The target was the RNase P modulator RnpM from Adlercreutzia, possibly one domain of it: MPIQTNKRQRTCISCGATREKGGLFRIVRPAEGPVAFDGSGRRSGRGAYVCSGACLAAARKTRKLERALRCKVTDEDYDRVLRELALAEASEQNEE

The starting binder was a nanobody: QVKLQESGGGLVQPGGSLRLSCASSVPIDSLYSIGWYRQAPGKQRELVAGIYGDVLLIYADSVKGRFTISRDDAKNTVFLQMNSLTTEDTAVYYCNAKTLDPSSAESYWGQGTQVTVSS

Folding the sequences together gives this model.
């Protein structure tokens, strides 16, 4: 078990849980182009974090992603990000 | 709590079809996701098809064009229509659901239904 000394914790915009960055999914507003899922966690731009696709779906209903990223987030953006996030989650289910 | 019950598995010839059903104890639109995974002997469980965020359909590459996920909201049931089956599709098929609870990532699993494709 790793020691809890990580300096870079983030908070899920939906449920408020705090985790190390690797324990959350990152969504980024890049300088150019649409809001995107950031699988590497290293893309430049303003970031927002969620625990899961369920947290993203809940945040969509209350527009928390739009507030966190300070930009409009279209339904197409949500669908694209959710698709990538859901695929990442499905890969984690294989590790049971 | 979400309870899931699968049905529709069985023995089928290569090239044949089966339709699986998964009855949910809660409405489908109250879930973040519901769909199908499968596990063949000696292999990892893998996603087959799912409905995410009530609207997005995701299929594994190996089943695209052959399998179709659908739903009947009045019956709280999702279906997996499986066409053009091959022996590689032989597996136990599990229904899986996750709720919209933003503080939890809990999954619910059915007991599974066996699909066997054999000549």
């Amino acid at each position: 078990m790793p020691i809890q000394t990580n300096k870079r914790q983030r908070t899920c915009i939906s449920c408020g849980a705090t985790r190390e960055k690797g324990g959350l999914f990152r969504i980024v507003r890049p300088a150019e182009g649409p809001v995107a899922f950031d699988g590497s966690g290293r893309r430049s731009g303003r970031g927002a974090y969620v625990c899961s696709g369920a947290c993203l779906a809940a945040a969509r209903k209350t527009r928390k992603l739009e507030r966190a990223l300070r930009c409009k987030v279209t339904d197409e953006d949500y669908d694209r990000v959710l698709r990538e996030l859901a695929l990442a989650e499905a890969s984690e289910q294989n590790e049971e | 709590q979400v309870k899931l019950q699968e049905s529709g598995g069985g023995l089928v010839q290569p090239g044949g079809s089966l339709r699986l059903s998964c009855a949910s104890s809660v409405p489908i639109d109250s879930l973040y996701s519901i769909g199908w995974y499968r596990q063949a002997p000696g292999k990892q469980r893998e996603l087959v098809a799912g409905i995410y965020g009530d609207v997005l359909l995701i299929y594994a590459d190996s089943v695209k064009g052959r399998f179709t996920i659908s739903r009947d909201d009045a019956k709280n049931t999702v279906f997996l229509q499986m066409n053009s089956l091959t022996t590689e599709d032989t597996a136990v098929y599990y229904c899986n659901a996750k709720t919209l609870d933003p503080s939890s990532a809990e999954s619910y699993w059915g007991q599974g239904t066996q699909v066997t494709v054999s000549s």

The site was helical. The binder's Y32, in CDR1, lay against target G53, A54 and L82 and hydrogen-bonded to E89. CDR2 covered target D79, L82, R83 and A86, while binder P102 met C55 and framework L47 met A90. Numbering runs sequentially along each chain, without an antibody scheme. All structures and binding outcomes here were computed, and none was checked by experiment.

## Mutant 1

Our model suggested that G to D at position 53 greatly enhanced recognition of the target. This CDR2 glycine had only grazed target L82. Aspartate formed a salt bridge with target K61 and a hydrogen bond to Y78, probably anchoring the loop. The substitution was carried forward.

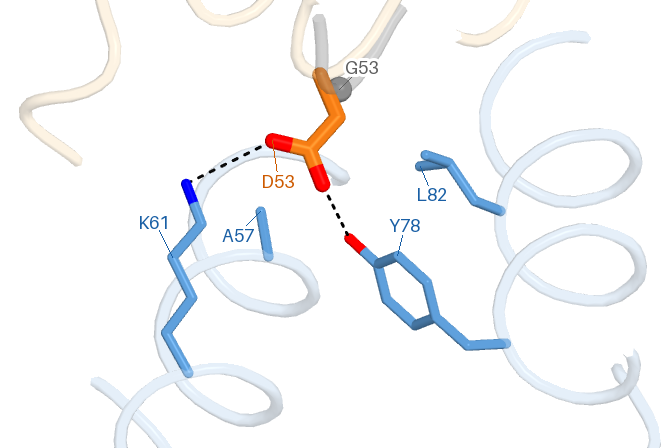
G to D at binder position 53, with the old residue gray, the new one orange, and target A57, K61, Y78 and L82 blue. The close-ups each come from a single predicted structure, whose polar contacts are dashed; the text goes by what most predictions agree on, which may be fewer bonds.

## Mutant 2

For I to V at position 58, predicted affinity held steady. Both CDR2 side chains rested against target R83 and L87, so isoleucine's extra carbon seemed dispensable. Isoleucine stayed.

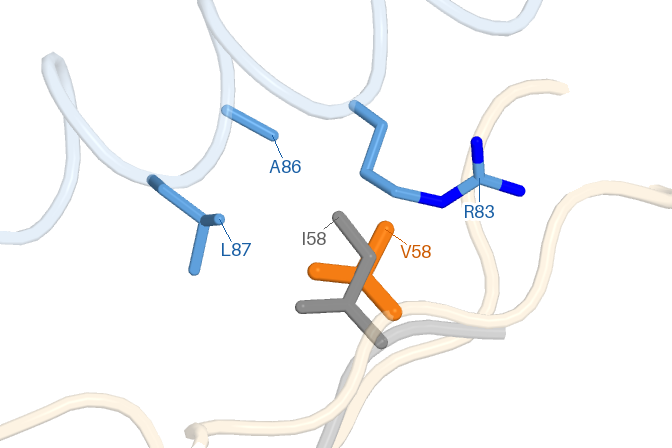
I to V at position 58, with target R83, A86 and L87.

## Mutant 3

With L to S at position 56, predicted affinity fell sharply. Leucine had lain across target L82 and R83, and the mutant could not be placed reliably. A small polar serine presumably gave up needed nonpolar contact.

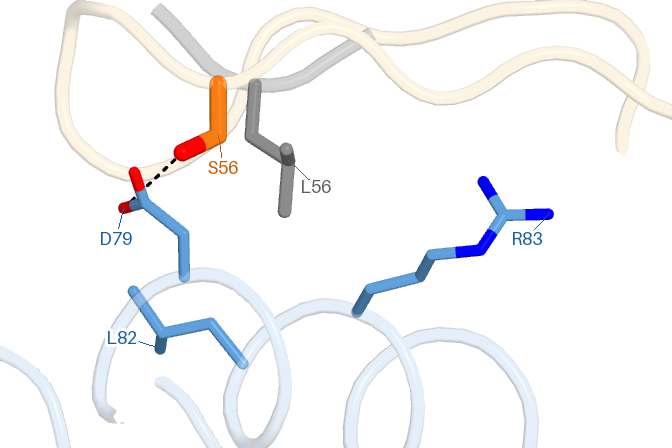
L to S at position 56, with target D79, L82 and R83.

## Mutant 4

The model suggested that Y to E at position 52, L to W at 56, K to H at 98 and S to V at 107 together severely hindered recognition. No dependable binding arrangement emerged. Previously, Y52 had met target A86, L56 had met L82 and R83, K98 had skimmed E89 and Q93, and S107 had hydrogen-bonded to Q93. Charge or bulk on the nonpolar patch may have hurt, but no substitution was isolated.

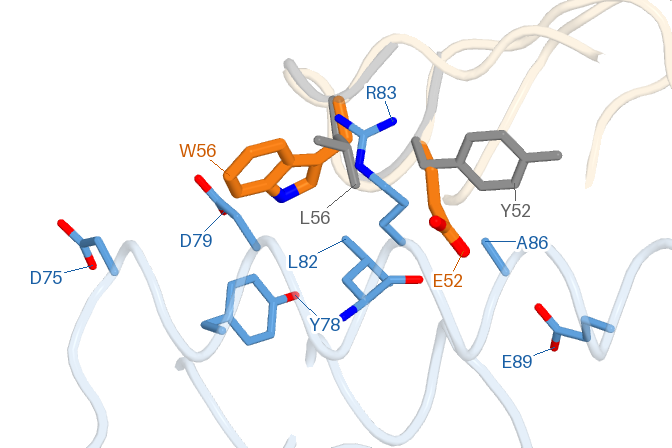
L to W at 56 and Y to E at 52, laid onto the earlier pose, with target D79, L82, R83 and A86 among the residues drawn.

## Mutant 5

For D to S at position 29, computed affinity was essentially unchanged. Neither residue made lasting contact with the target from this CDR1 position, and aspartate was retained.

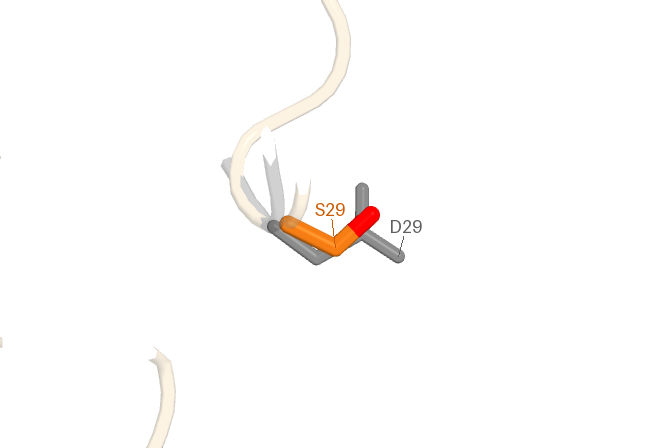
D to S at position 29, with no target residue close enough to draw.

## Mutant 6

With V to S at position 55, I to V at 58 and S to Q at 107, predicted affinity rose. Position 55 stayed off the interface, V58 kept target R83 and L87, and Q107 preserved the hydrogen bond to Q93. Binder Y32 gained contact with target A57. The valine had been neutral alone, so the other substitutions or the combination probably mattered. This became the best design so far.

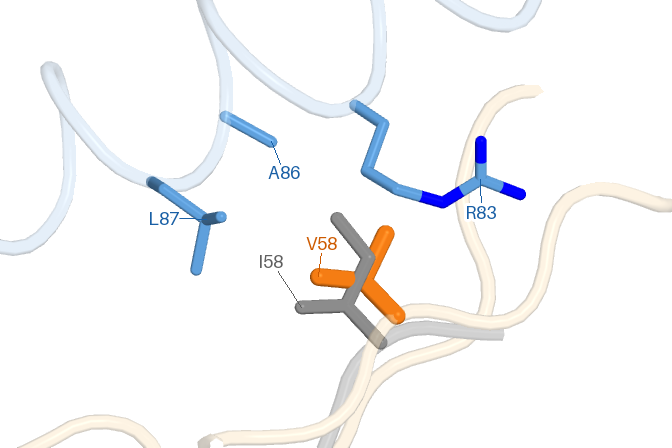
I to V at position 58, with target R83, A86 and L87.

## Mutant 7

Our model suggested that Y to R at position 32 strongly hindered recognition. Tyrosine had covered target G53, A54, A57 and L82, whereas arginine left the complex's arrangement uncertain. That shallow, nonpolar surface likely suited a flat ring better than a flexible, charged chain.

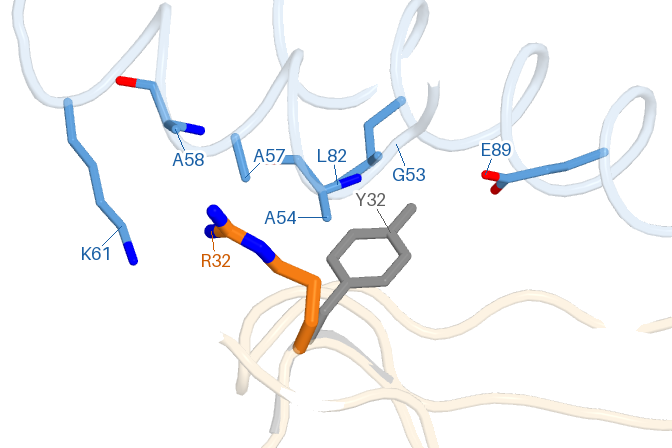
Y to R at position 32, laid onto the earlier pose, with target G53, A54, A57 and L82 among the residues drawn.

## Mutant 8

For Y to M at position 52, predicted affinity declined steeply. Tyrosine had sat against target A86, but methionine only brushed L82 and A86, and binder Y32 lost L82. Hydrophobicity alone appeared insufficient without the ring's rigid shape.

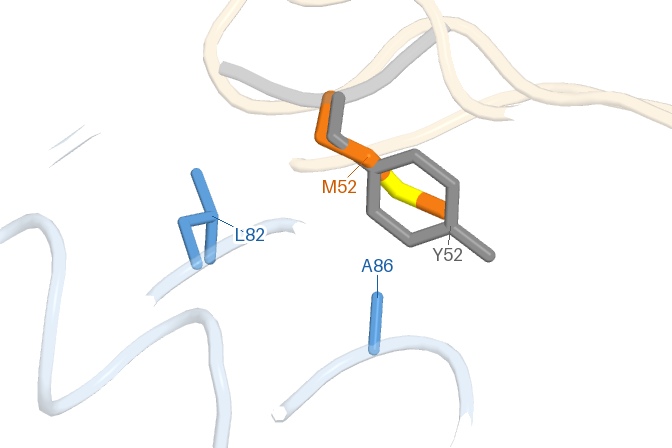
Y to M at position 52, with target L82 and A86.

## Mutant 9

With Y to W at position 32, Y to V at 52, L to M at 56 and L to N at 100, modelled affinity fell sharply. W32 and M56 kept their predecessors' partners. V52 met target L82 instead of A86, N100 lost a faint touch on A54, and binder V58 lost L87. Removing the ring at 52 may have contributed, though the effects could not be separated.

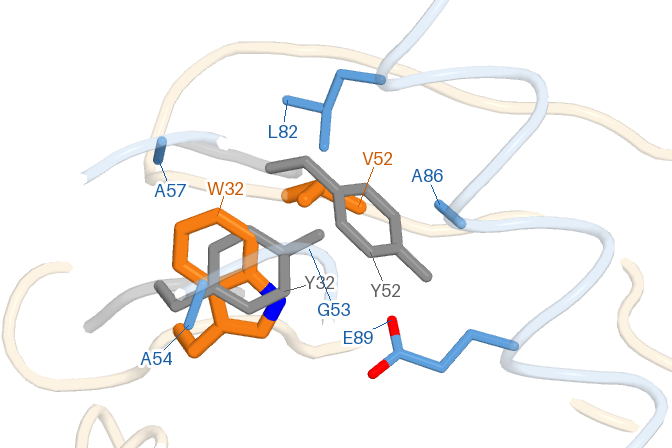
Y to W at 32 and Y to V at 52, with target G53, A54, A57, L82, A86 and E89.

## Mutant 10

The model suggested that D to G at position 53 greatly weakened recognition. The reversal removed the salt bridge with target K61 and the hydrogen bond to Y78, leaving a glancing contact with L82. This supported the reading of mutant 1.

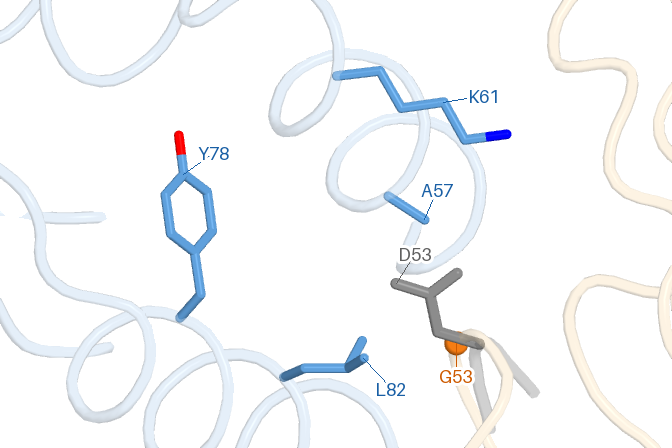
D to G at position 53, with target A57, K61, Y78 and L82.

## Mutant 11

For Y to W at position 32 alone, predicted affinity declined steeply. Tryptophan still covered target G53, A54, A57 and L82, so the contacts did not explain the loss. This substitution might have been enough to account for mutant 9.

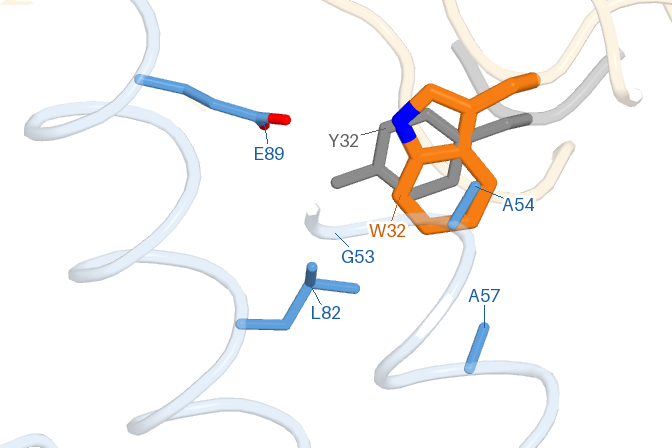
Y to W at position 32, with target G53, A54, A57, L82 and E89.

## Mutant 12

With T to L at position 99, computed affinity held steady. Both CDR3 residues just reached target A54, so the added hydrophobic bulk apparently found nothing to bury. Threonine stayed.

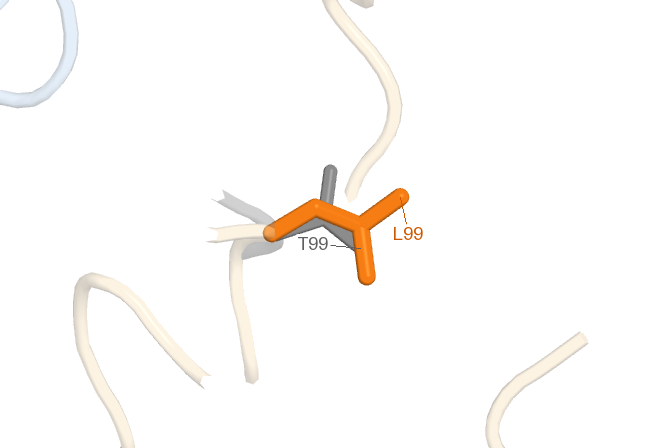
T to L at position 99, with no target residue near enough to draw.

## Mutant 13

Our model suggested that V to P at position 58, L to V at 100 and P to V at 102 together severely hindered recognition. The binder's placement became unreliable. V58 had contacted target R83 and L87, L100 had grazed A54, and P102 had rested on A54 and C55. Adding one proline and removing another could have reshaped both loops, but neither was tested alone.

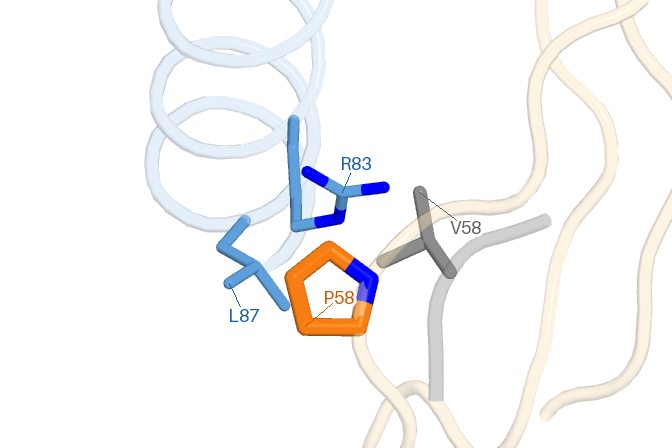
V to P at position 58, laid onto the earlier pose, with target R83 and L87.

## Mutant 14

For Y to F at position 52, L to V at 56, T to S at 99 and L to A at 100, predicted affinity improved. F52 kept a ring against target A86 and added L82, while V56 held D79 and L82 but released R83. S99 still grazed target A54, and A100 no longer did. Binder D53 gained contact with target A57, and Q107 lost its hydrogen bond to Q93. CDR2 may have seated more snugly, although no single substitution could be credited. All four were carried forward.

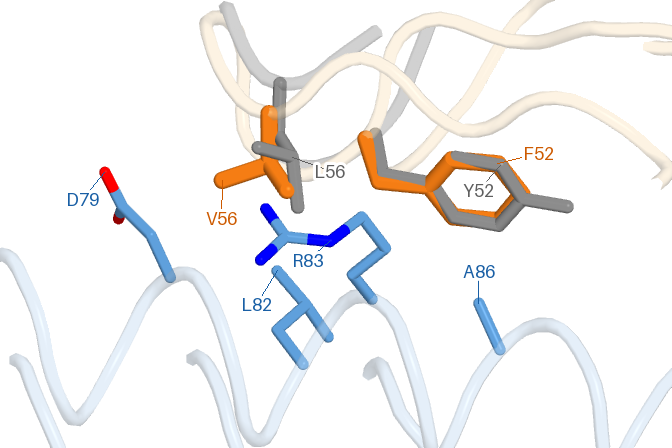
L to V at 56 and Y to F at 52, with target D79, L82, R83 and A86.

## Mutant 15

With Y to W at position 32 in this new background, predicted affinity fell. The ring kept the same target partners and binder V58 gained A86, but binder D53 lost A57 and P102 lost C55. The larger ring may have nudged the neighboring loops out of place.

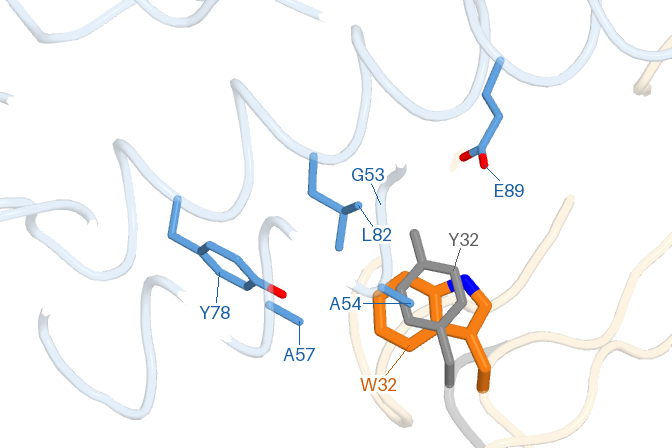
Y to W at position 32, with target G53, A54, A57, Y78, L82 and E89.

## Mutant 16

The model suggested that Y to K at position 32 hindered recognition. The binder adopted a different pose, with lysine keeping only target A54 and losing G53, A57 and L82. Like arginine, it seemed a poor replacement for a ring on this surface.

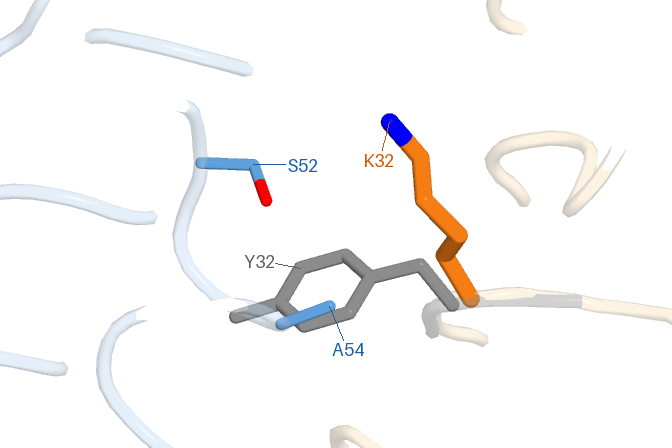
Y to K at position 32, with the old binder laid onto the new pose, beside target S52 and A54.

## Mutant 17

For Y to E at position 32, S to D at 99 and P to Q at 102, predicted affinity declined steeply. No trustworthy arrangement was found. All three original residues had touched target A54, with Y32 also covering G53, A57 and L82, and P102 meeting C55. Charged and polar groups probably suited this nonpolar patch poorly, though their individual effects were unresolved.

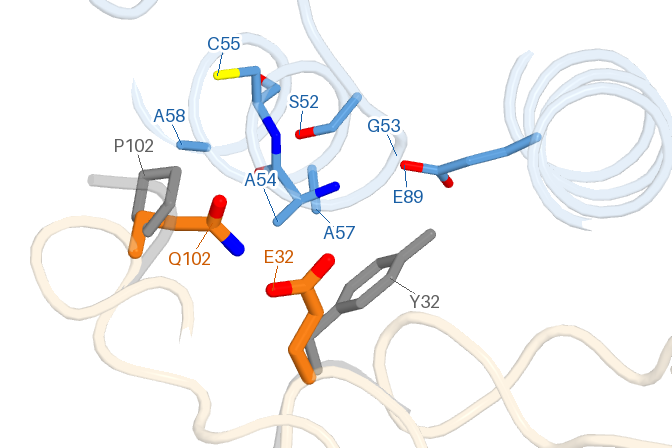
Y to E at 32 and P to Q at 102, laid onto the earlier pose, with target G53, A54, C55 and A57 among the residues drawn.

## The final design and the target's preferences

Mutant 14 was the best overall, with a confidently modelled interface and far better predicted binding than the start: QVKLQESGGGLVQPGGSLRLSCASSVPIDSLYSIGWYRQAPGKQRELVAGIFDDSVLVYADSVKGRFTISRDDAKNTVFLQMNSLTTEDTAVYYCNAKSADPSSAEQYWGQGTQVTVSS

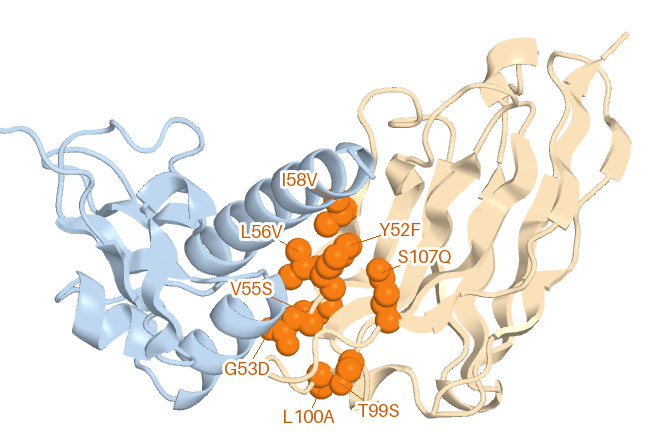
The final complex, with the target pale blue, the binder pale orange, and side chains that differ from the start as orange spheres.

The predictions favored a largely nonpolar interface with a polar anchor. Binder position 32 did best as tyrosine, spread over target G53, A54, A57 and L82. Position 52 favored an aromatic ring at A86, with phenylalanine also reaching L82. Aspartate at 53 gave the clearest single gain. In the final model it hydrogen-bonded to target Y78 and touched A57, although the earlier K61 salt bridge was not evident.

Modest aliphatic side chains suited binder position 56, against target D79 and L82, and position 58, against R83 and L87. Binder P102 covered A54 and C55, while in the framework L47 met A90, and Q44 and R45 hydrogen-bonded to N94. None of these was varied alone. Positions 29 and 99 tolerated the single substitutions tried.

The predictions argued against tryptophan or charged residues at 32, methionine at 52, glycine at 53 and serine at 56.